The starting design is an 81-residue minibinder that lays a β-sheet against a helix of its target, a Nudix hydrolase domain-containing protein from Verrucomicrobiota. Every structure and outcome here is computed, with each verdict resting on a modelled interface and none on an experiment.

Target: MLKIQKNQQRLVLEENKDYQVGVFAYTETGKVVLVTSRKGESWILPKGNRAKKRSDRIQAKREAFEEAGLQGSLNYKHYDFKSSENGKRIRIYSMRVKKILNSFPEKKERKRVVIPFDQAEKMVKKEYLTILCELRKRII

Starting binder: GKYPATAKNKTTGKTYTLDDFDPDDAFDSSNGWKFLEFEFEIDGKTYDYFAAYDKNGKLAASDADNLDDDDDSDDFLEVEV

The predicted pose of the binder on its target:
């Protein structure tokens, strides 16, 4: 009994260290923000690896600023899904966008669009489609 | 230190001195941009201050966010560094 508890705790710690965080960013006018992946091959939500020194919420906001030039408020709930690309969990917070900047850290590395949800649904990488639709139902 | 950060409640005009952050942990850099980030507490609520300086050193964005709630209770707060 005691040895099983120790092994389960170690497994939990290892799983919790290797996931990504990001945002479903939306505007008051029903638009959504997508960015290209690092390789430029697909449209995705802004995201990156979690950071040890920051909470997931703070890291998600940081990635949204660096990749998409976004400032906004995060809703408290998160939604997780598993990436087909690398098998990692992706934790998504919804963000009510306050500002969209023209200059931001990764502007030269990423393309960014701010588009109606129906258009985003057609453009986004397939693995994000379910989470986008679920978040639309709960937020918009 | 150099300059203490301050927060101001835009509705009441009340100001607060924010001098309890670790400068070694508060600054970092990415893609030629510099960032200042620290947590602070006002009236039992925890906030995060974020500032981004572009490649020319110009302040491009700043915001304070309430970490304890998911509403816009931090819209009244203005932070100066």
């Amino acid at each position: 009994m005691l040895k099983i508890q120790k092994n389960q705790q170690r497994l939990v710690l290892e799983e919790n260290k290797d996931y990504q965080v990001g945002v479903f960013a939306y505007t008051e006018t029903g638009k959504v923000v997508l960015v290209t992946s690092r390789k430029g091959e697909s449209w995705i939500l802004p995201k990156g690896n979690r950071a040890k020194k920051r909470s997931d919420r703070i890291q998600a906001k940081r990635e949204a600023f660096e990749e998409a030039g976004l400032q906004g408020s995060l809703n408290y709930k998160h939604y997780d899904f598993k990436s087909s690309e690398n098998g990692k969990r992706i934790r998504i917070y919804s963000m009510r966008v306050k500002k969209i900047l023209n200059s931001f850290p990764e502007k030269k590395e990423r393309k960014r669009v701010v588009i109606p949800f129906d258009q985003a649904e057609k453009m986004v990488k397939k693995e994000y489609l379910t989470i986008l639709c679920e978040l639309r139902k709960r937020i918009i | 230190g150099k300059y203490p950060a301050t927060a101001k409640n835009k509705t009441t005009g009340k100001t607060y001195t924010l001098d309890d952050f670790d400068p070694d942990d508060a600054f970092d850099s990415s893609n030629g941009w510099k960032f200042l980030e620290f947590e602070f507490e006002i009236d039992g609520k925890t906030y995060d201050y974020f500032a981004a300086y572009d490649k020319n050193g110009k302040l491009a964005a700043s915001d304070a966010d309430n970490l304890d709630d998911d509403d816009d209770s931090d819209d009244f707060l203005e932070v100066e560094v």

The binder's Trp33, Phe35, Phe50, Ala52 and Ala61 gather around the target's helical Phe65. Around them, the binder's Asp28, Glu37, Asp63 and Asp65 form salt bridges with the target's Lys53, Arg54, Lys61 and Arg62, while binder Ser62 makes a backbone hydrogen bond to Gln71 on a target strand. Each candidate is built on and compared with the incumbent, the best design so far.

## Candidate 1: Ala52Leu

Binder Ala52, on the fifth strand, packs against the target's Phe65. With leucine there, predicted binding is sharply reduced, and the model cannot place the binder with confidence. A methyl group probably fits beneath the ring where a longer, branched side chain would push the surfaces apart.

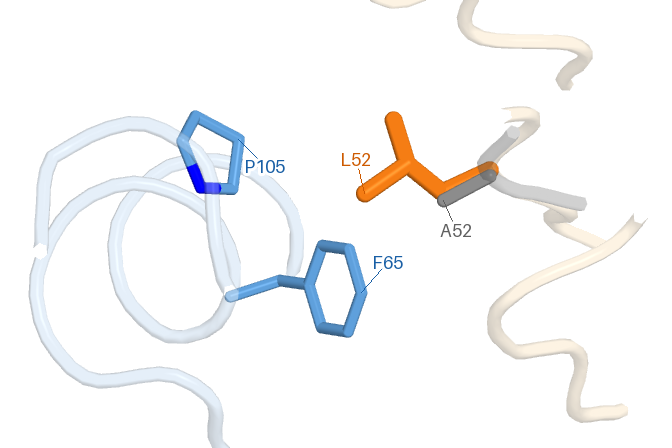
Ala52Leu near target Phe65 and Pro105, with the old side chain in gray, the new one in orange and target residues in blue. In every panel, a dashed line is a polar contact in that particular model; some don't hold up in repeat predictions, and the text doesn't count them.

## Candidate 2: Asn31Gly

The binder's loop residue Asn31 rests on target Pro105. Removing its side chain leaves predicted binding essentially unchanged. Glycine makes no lasting contact, though elsewhere binder Asp63 gains a salt bridge to target Lys98. The proline contact appears dispensable, and the starting design stays.

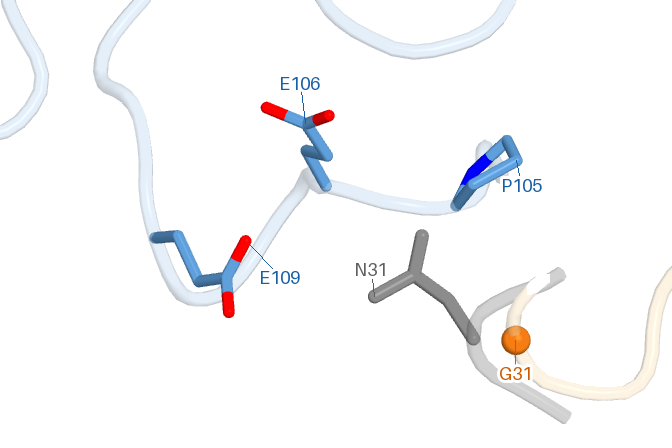
Asn31Gly with target Pro105, Glu106 and Glu109.

## Candidate 3: Asn31Ser, Trp33Leu, Asp72Trp

Besides Asn31, this candidate replaces binder Trp33, which spans target Phe65, Ser103, Phe104 and Pro105, and loop residue Asp72, which bonds to target Ser73 and Arg96. The combination is computed to be strongly unfavorable, and no reliable pose emerges. Losing the broad indole surface is a plausible cause, but so is forcing tryptophan into a polar site.

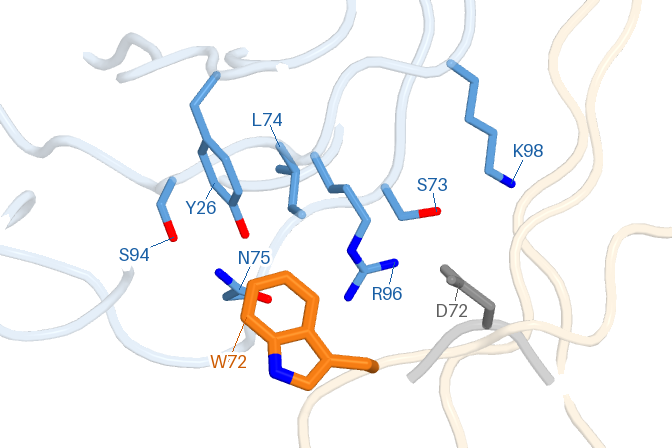
Asp72Trp, laid onto the earlier pose, near target Ser73, Arg96 and Lys98.

## Candidate 4: Leu67Val

Leu67 lies in a binder loop and touches Ile58 on the target helix. Shortening it to valine improves predicted binding. Valine leans on target Arg57 instead, which also gains a salt bridge from binder Asp48. Binder Phe50 reaches target Lys61, and binder Ser30 hydrogen-bonds to target Glu66, while the Asn31 contact lapses. The smaller side chain may let the sheet settle more closely along the helix. This design becomes the incumbent.

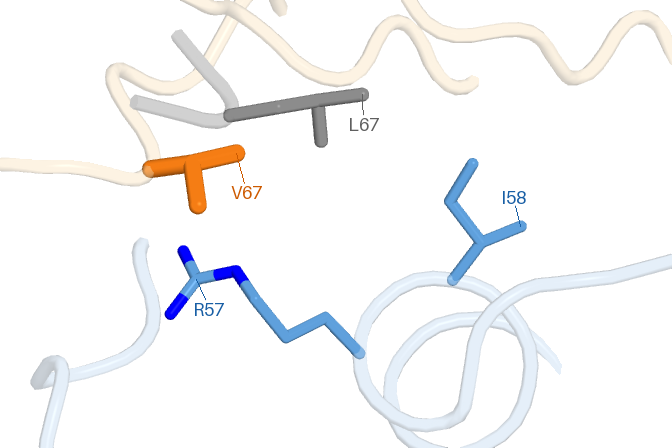
Leu67Val beside target Arg57 and Ile58.

## Candidate 5: Trp33Tyr, Leu36Val, Asp48Leu

Binder Trp33 covers the target patch from Phe65 to Pro105, Leu36 has no regular partner, and Asp48 meets target Arg57 and Ile58. Together the mutations greatly reduce predicted binding. The pose shifts. Tyr33 keeps most of the patch and bonds to the backbone of target Phe104, but misses Ser103. Val36 stays out of contact, and Leu48 retains Ile58 without the salt bridge. Both the smaller ring and the lost charge could matter.

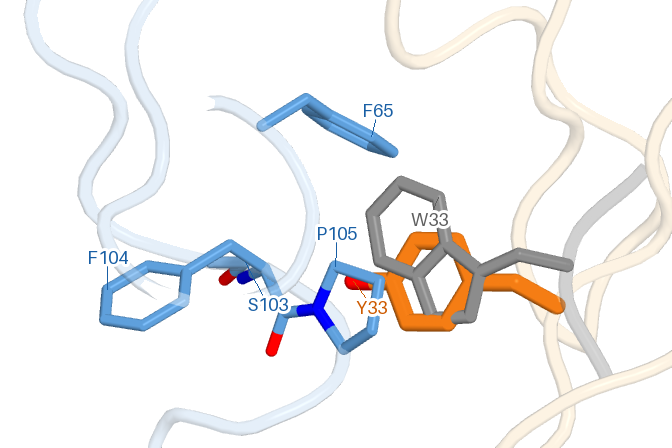
Trp33Tyr against target Phe65, Ser103, Phe104 and Pro105.

## Candidate 6: Glu37Lys, Ala61Ser, Val67Leu

On the binder, Glu37 pairs with target Arg54 and Arg62 and touches Ile58, Ala61 contacts target Phe65 and Gln71, and Val67 rests on target Arg57. Predicted binding is reduced by a wide margin. Lys37 puts a positive charge beside target Arg54, Ser61 keeps only Phe65, and Leu67 leaves Arg57. Charge repulsion is a likely contributor, although the candidate also undoes the earlier valine mutation.

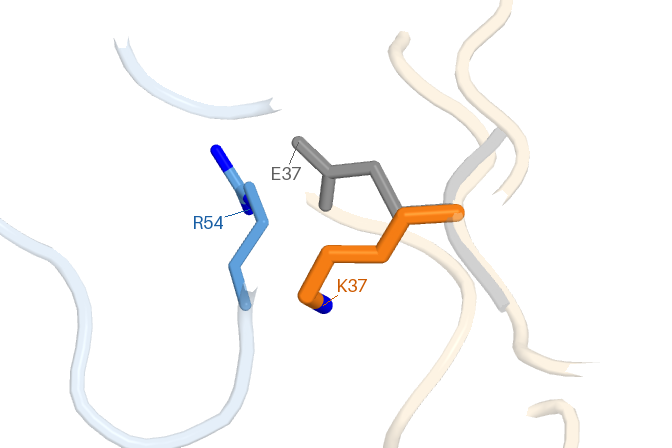
Glu37Lys near target Arg54, with the old binder laid onto the new pose.

## Candidate 7: Glu39Tyr

Glu39, on the binder's fourth strand, hydrogen-bonds to target Ser55. Tyrosine leaves predicted binding about level. It keeps that bond, packs against target Gln5, Asn7, Arg10 and Ile58, and pairs its backbone with Gln5, while binder Tyr16 and Leu18 meet the target's N-terminus. These additions bring no evident advantage, perhaps because that terminal segment is loosely held. The mutation is not kept.

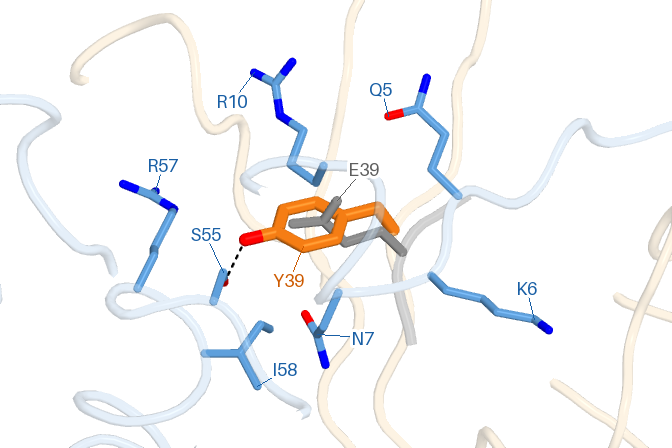
Glu39Tyr among target Gln5, Asn7, Arg10, Ser55 and Ile58, with the old binder laid onto the new pose.

## Candidate 8: Asp75Ile

Binder Asp75 forms a salt bridge from a loop to target Lys98. The swap to isoleucine is computed to be roughly neutral. Ile75 finds no stable partner, and binder Tyr16, Leu18 and Phe21 touch the target's N-terminus. An ion pair at the rim, probably exposed to water, seems to count for little. The incumbent stands.

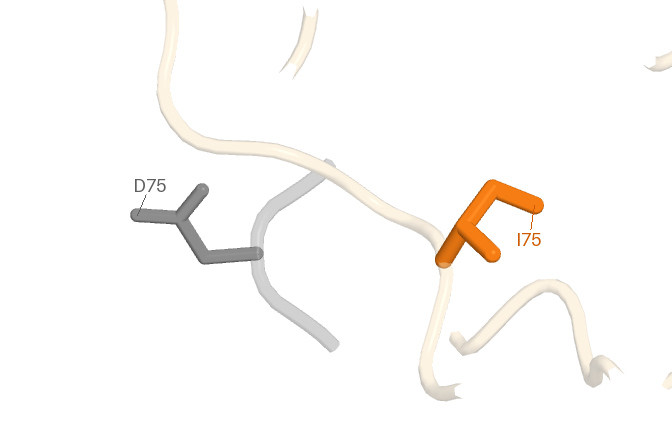
Asp75Ile, with the old binder laid onto the new pose and no target residue close enough to draw.

## Candidate 9: Phe50Leu, Ala52Val, Val67Leu

Binder Phe50 lies across target Lys61, Arg62 and Phe65, with binder Ala52 also on Phe65 and Val67 on target Arg57. These three mutations are computed to be highly unfavorable. Leu50 reaches only Lys61, Val52 still touches Phe65, and Leu67 has no consistent contact. Binder Asp48 loses its salt bridge too. Removing an aromatic face while enlarging its neighbor probably spoils the fit to the helix, though the individual costs cannot be separated.

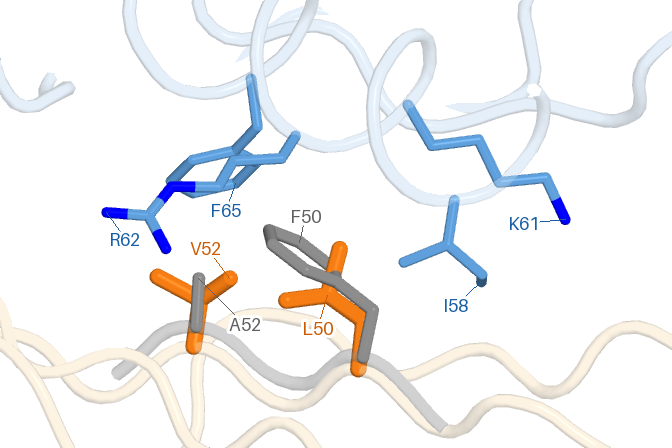
Phe50Leu and Ala52Val near target Lys61, Arg62 and Phe65, with the old binder laid onto the new pose.

## Candidate 10: Glu39Trp

Binder Glu39, the hydrogen-bond partner of target Ser55, now becomes tryptophan. Predicted binding is much reduced. Trp39 engages only target Gln5, the pose moves, and binder Asp70 loses a backbone bond to target Arg96. Since tyrosine is tolerated and keeps the Ser55 bond, the bulkier indole may be too large to fit here in the same way.

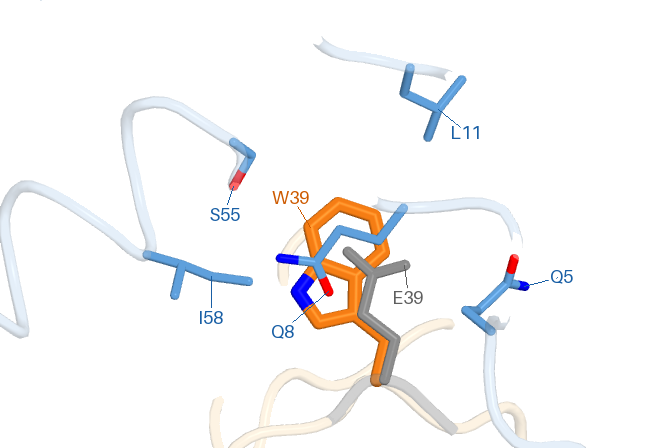
Glu39Trp near target Gln5, Ser55 and Ile58, with the old binder laid onto the new pose.

## Candidate 11: Asp28Tyr, Phe35Tyr, Ala52Ser

Binder Asp28 pairs with target Arg54 and Arg62, Phe35 packs against target Arg62, Phe65 and Glu66, and Ala52 meets the same phenylalanine. The set reduces predicted binding. Tyr28 only grazes the arginines. Tyr35 keeps its packing and hydrogen-bonds to Glu66, while binder Ser30 loses its bond to that residue. Ser52 still touches Phe65. Bulk at position 28 or new hydroxyls in the hydrophobic center could be responsible.

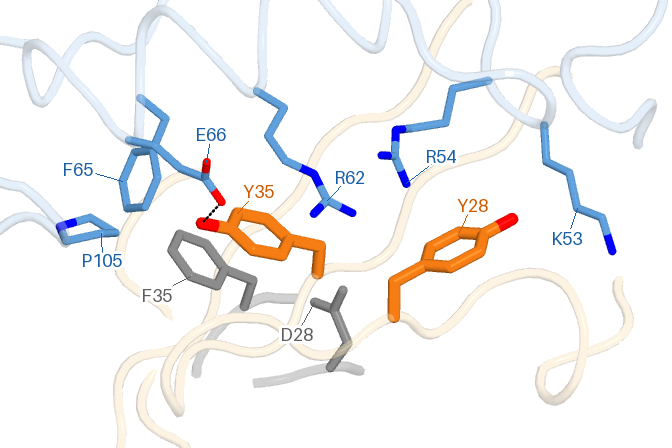
Phe35Tyr and Asp28Tyr with target Arg54, Arg62, Phe65 and Glu66.

## Candidate 12: Glu37Asp

Binder Glu37 bridges target Arg54 and Arg62 and touches Ile58. With aspartate, predicted binding is effectively unchanged. The shorter acid gives up Arg54 but holds Arg62 and Ile58, suggesting that one salt bridge suffices here. Glutamate stays in the incumbent.

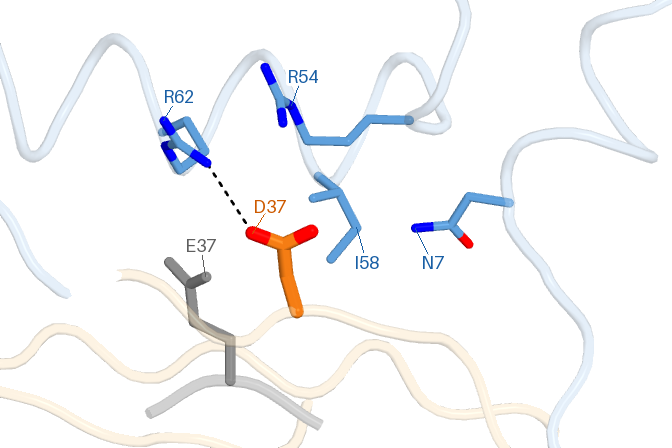
Glu37Asp beside target Arg54, Ile58 and Arg62.

## Candidate 13: Thr17Ile, Asp19Ser, Asp68Tyr

Thr17 sits on the binder's second strand, Asp19 and Asp68 lie in loops, and none touches the target consistently. The trio is computed to be favorable. Tyr68 packs against target Tyr76, Ile17 and Ser19 remain out of contact, and binder Asp72 loses its salt bridge to target Arg96. The aromatic pairing is the most visible explanation, but the other mutations could act through the binder's fold or charge. All three carry forward in the new incumbent.

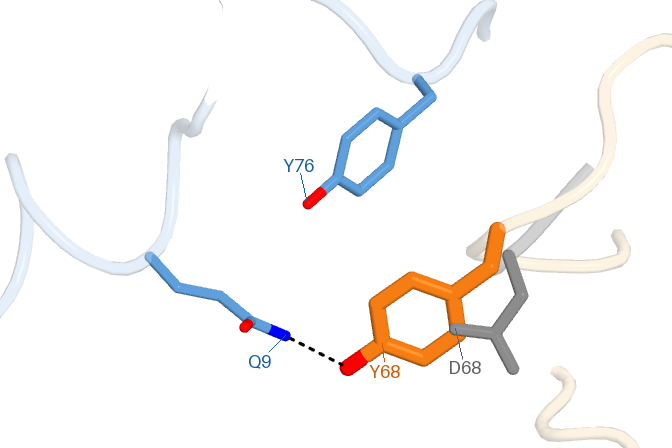
Asp68Tyr with target Gln9 and Tyr76.

## Candidate 14: Asn31Lys

In the incumbent, binder Asn31 has no regular target partner. Lysine makes little difference to predicted binding. It forms salt bridges with target Glu106 and Glu109 but also approaches target Arg38, so attraction and repulsion may offset each other. As with glycine, the position looks permissive, and asparagine remains.

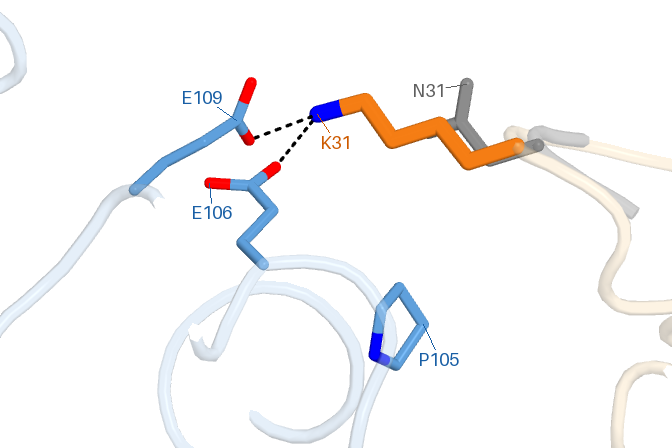
Asn31Lys near target Pro105, Glu106 and Glu109.

## Candidate 15: Phe50Trp, Asp63Glu, Asp65Ile

Binder Phe50 covers target Lys61, Arg62 and Phe65. On the sixth strand, binder Asp63 pairs with target Lys61 and Lys98, while Asp65 pairs with target Arg57 and Lys61 and bonds to the backbone of Leu74. Replacing all three is computed to be unfavorable. In an altered pose, Trp50 contacts target Phe65 and Gln71, Glu63 keeps only Lys61, and Ile65 packs on target Ile58 and Lys61. The new hydrophobic contacts apparently fail to replace the polar network.

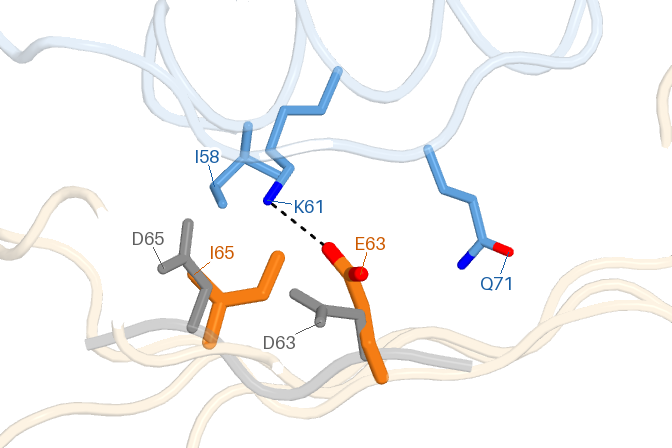
Asp65Ile and Asp63Glu near target Ile58, Lys61 and Gln71, with the old binder laid onto the new pose.

## Candidate 16: Asn66His

Asn66, on the binder's sixth strand, only brushes target Arg57. Histidine reduces predicted binding. Its contact is just as marginal, and binder Asp72 even regains its salt bridge to target Arg96, so the contacts do not explain the decline.

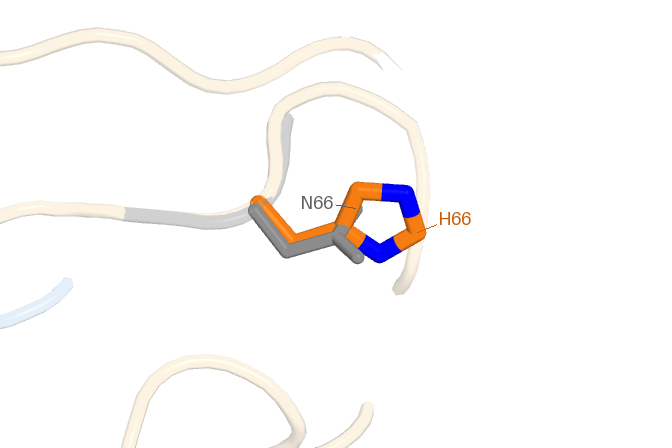
Asn66His, with no target residue close enough to draw.

## Candidate 17: Ala52Ile, Asp65Ala, Val67Ala

Binder Ala52 touches target Phe65, binder Asp65 links target Arg57, Lys61, Ser73 and Leu74, and binder Val67 leans on Arg57. Predicted binding is severely reduced. Ile52 still meets the phenylalanine, but the pose shifts and binder Phe50 loses both that ring and target Arg62. Ala65 makes no lasting contact, and Ala67 scarcely reaches Arg57. Crowding at the center and lost salt bridges may both contribute.

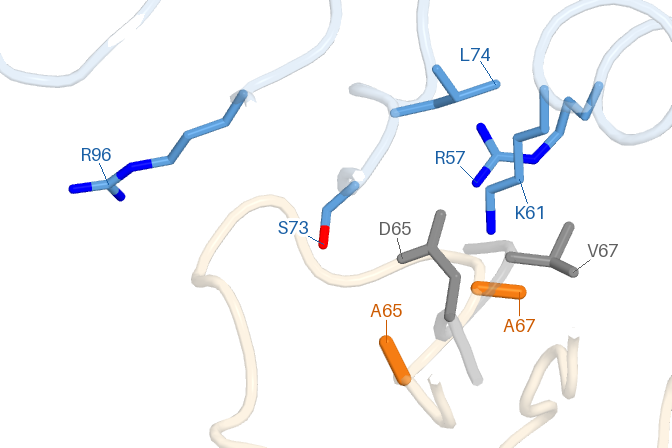
Asp65Ala and Val67Ala near target Arg57, Lys61, Ser73 and Leu74.

## Candidate 18: Asp28Thr

Binder Asp28, on the third strand, forms salt bridges with target Lys53, Arg54 and Arg62. Threonine leaves predicted binding about where it was. It offers just a hydrogen bond to Arg62, so a small polar residue seems sufficient, possibly because binder Glu37 still supplies a nearby negative charge. The incumbent is retained.

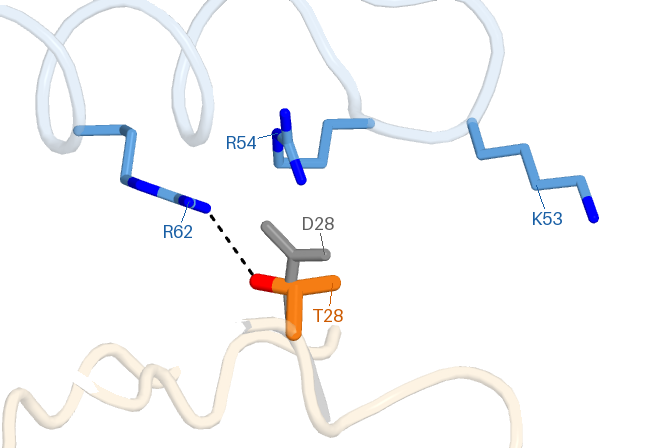
Asp28Thr with target Lys53, Arg54 and Arg62.

## What the target wants

The best design overall is candidate 13, which carries Thr17Ile, Asp19Ser, Leu67Val and Asp68Tyr. Its modelled interface is confident, and its predicted binding is greatly improved over the start.

Final binder: GKYPATAKNKTTGKTYILSDFDPDDAFDSSNGWKFLEFEFEIDGKTYDYFAAYDKNGKLAASDADNVYDDDDSDDFLEVEV

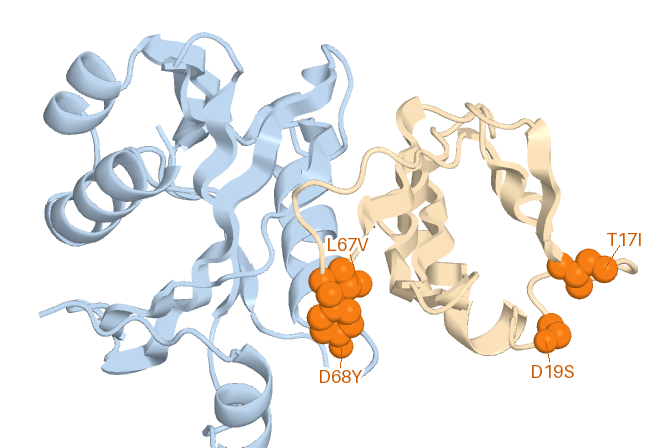
The final complex, with the target in pale blue, the binder in pale orange and side chains that differ from the start as orange spheres.

The predictions favor a close hydrophobic fit around the target's Phe65, built from binder Trp33, Phe35 and Phe50 with small alanines at 52 and 61. Every candidate that alters this group fares worse, although only Ala52Leu is tested alone.

Around that center, the favored designs face the target's Arg54, Arg57, Lys61 and Arg62 with acids at binder positions 37, 48, 63 and 65, again on evidence mostly from combined mutations. Either acid serves at binder position 37, and threonine can replace Asp28. In the binder loop beyond the sixth strand, valine is preferred to leucine at 67, and Tyr68 against target Tyr76 belongs to a favorable set. Binder positions 31 and 75 appear forgiving.

The predictions argue against added bulk at binder position 52, tryptophan at 39 and histidine at 66, and less directly against positive charge at 37 or loss of the acid at 65. Extra contacts with the target's N-terminus or its Glu106 and Glu109 bring no computed benefit.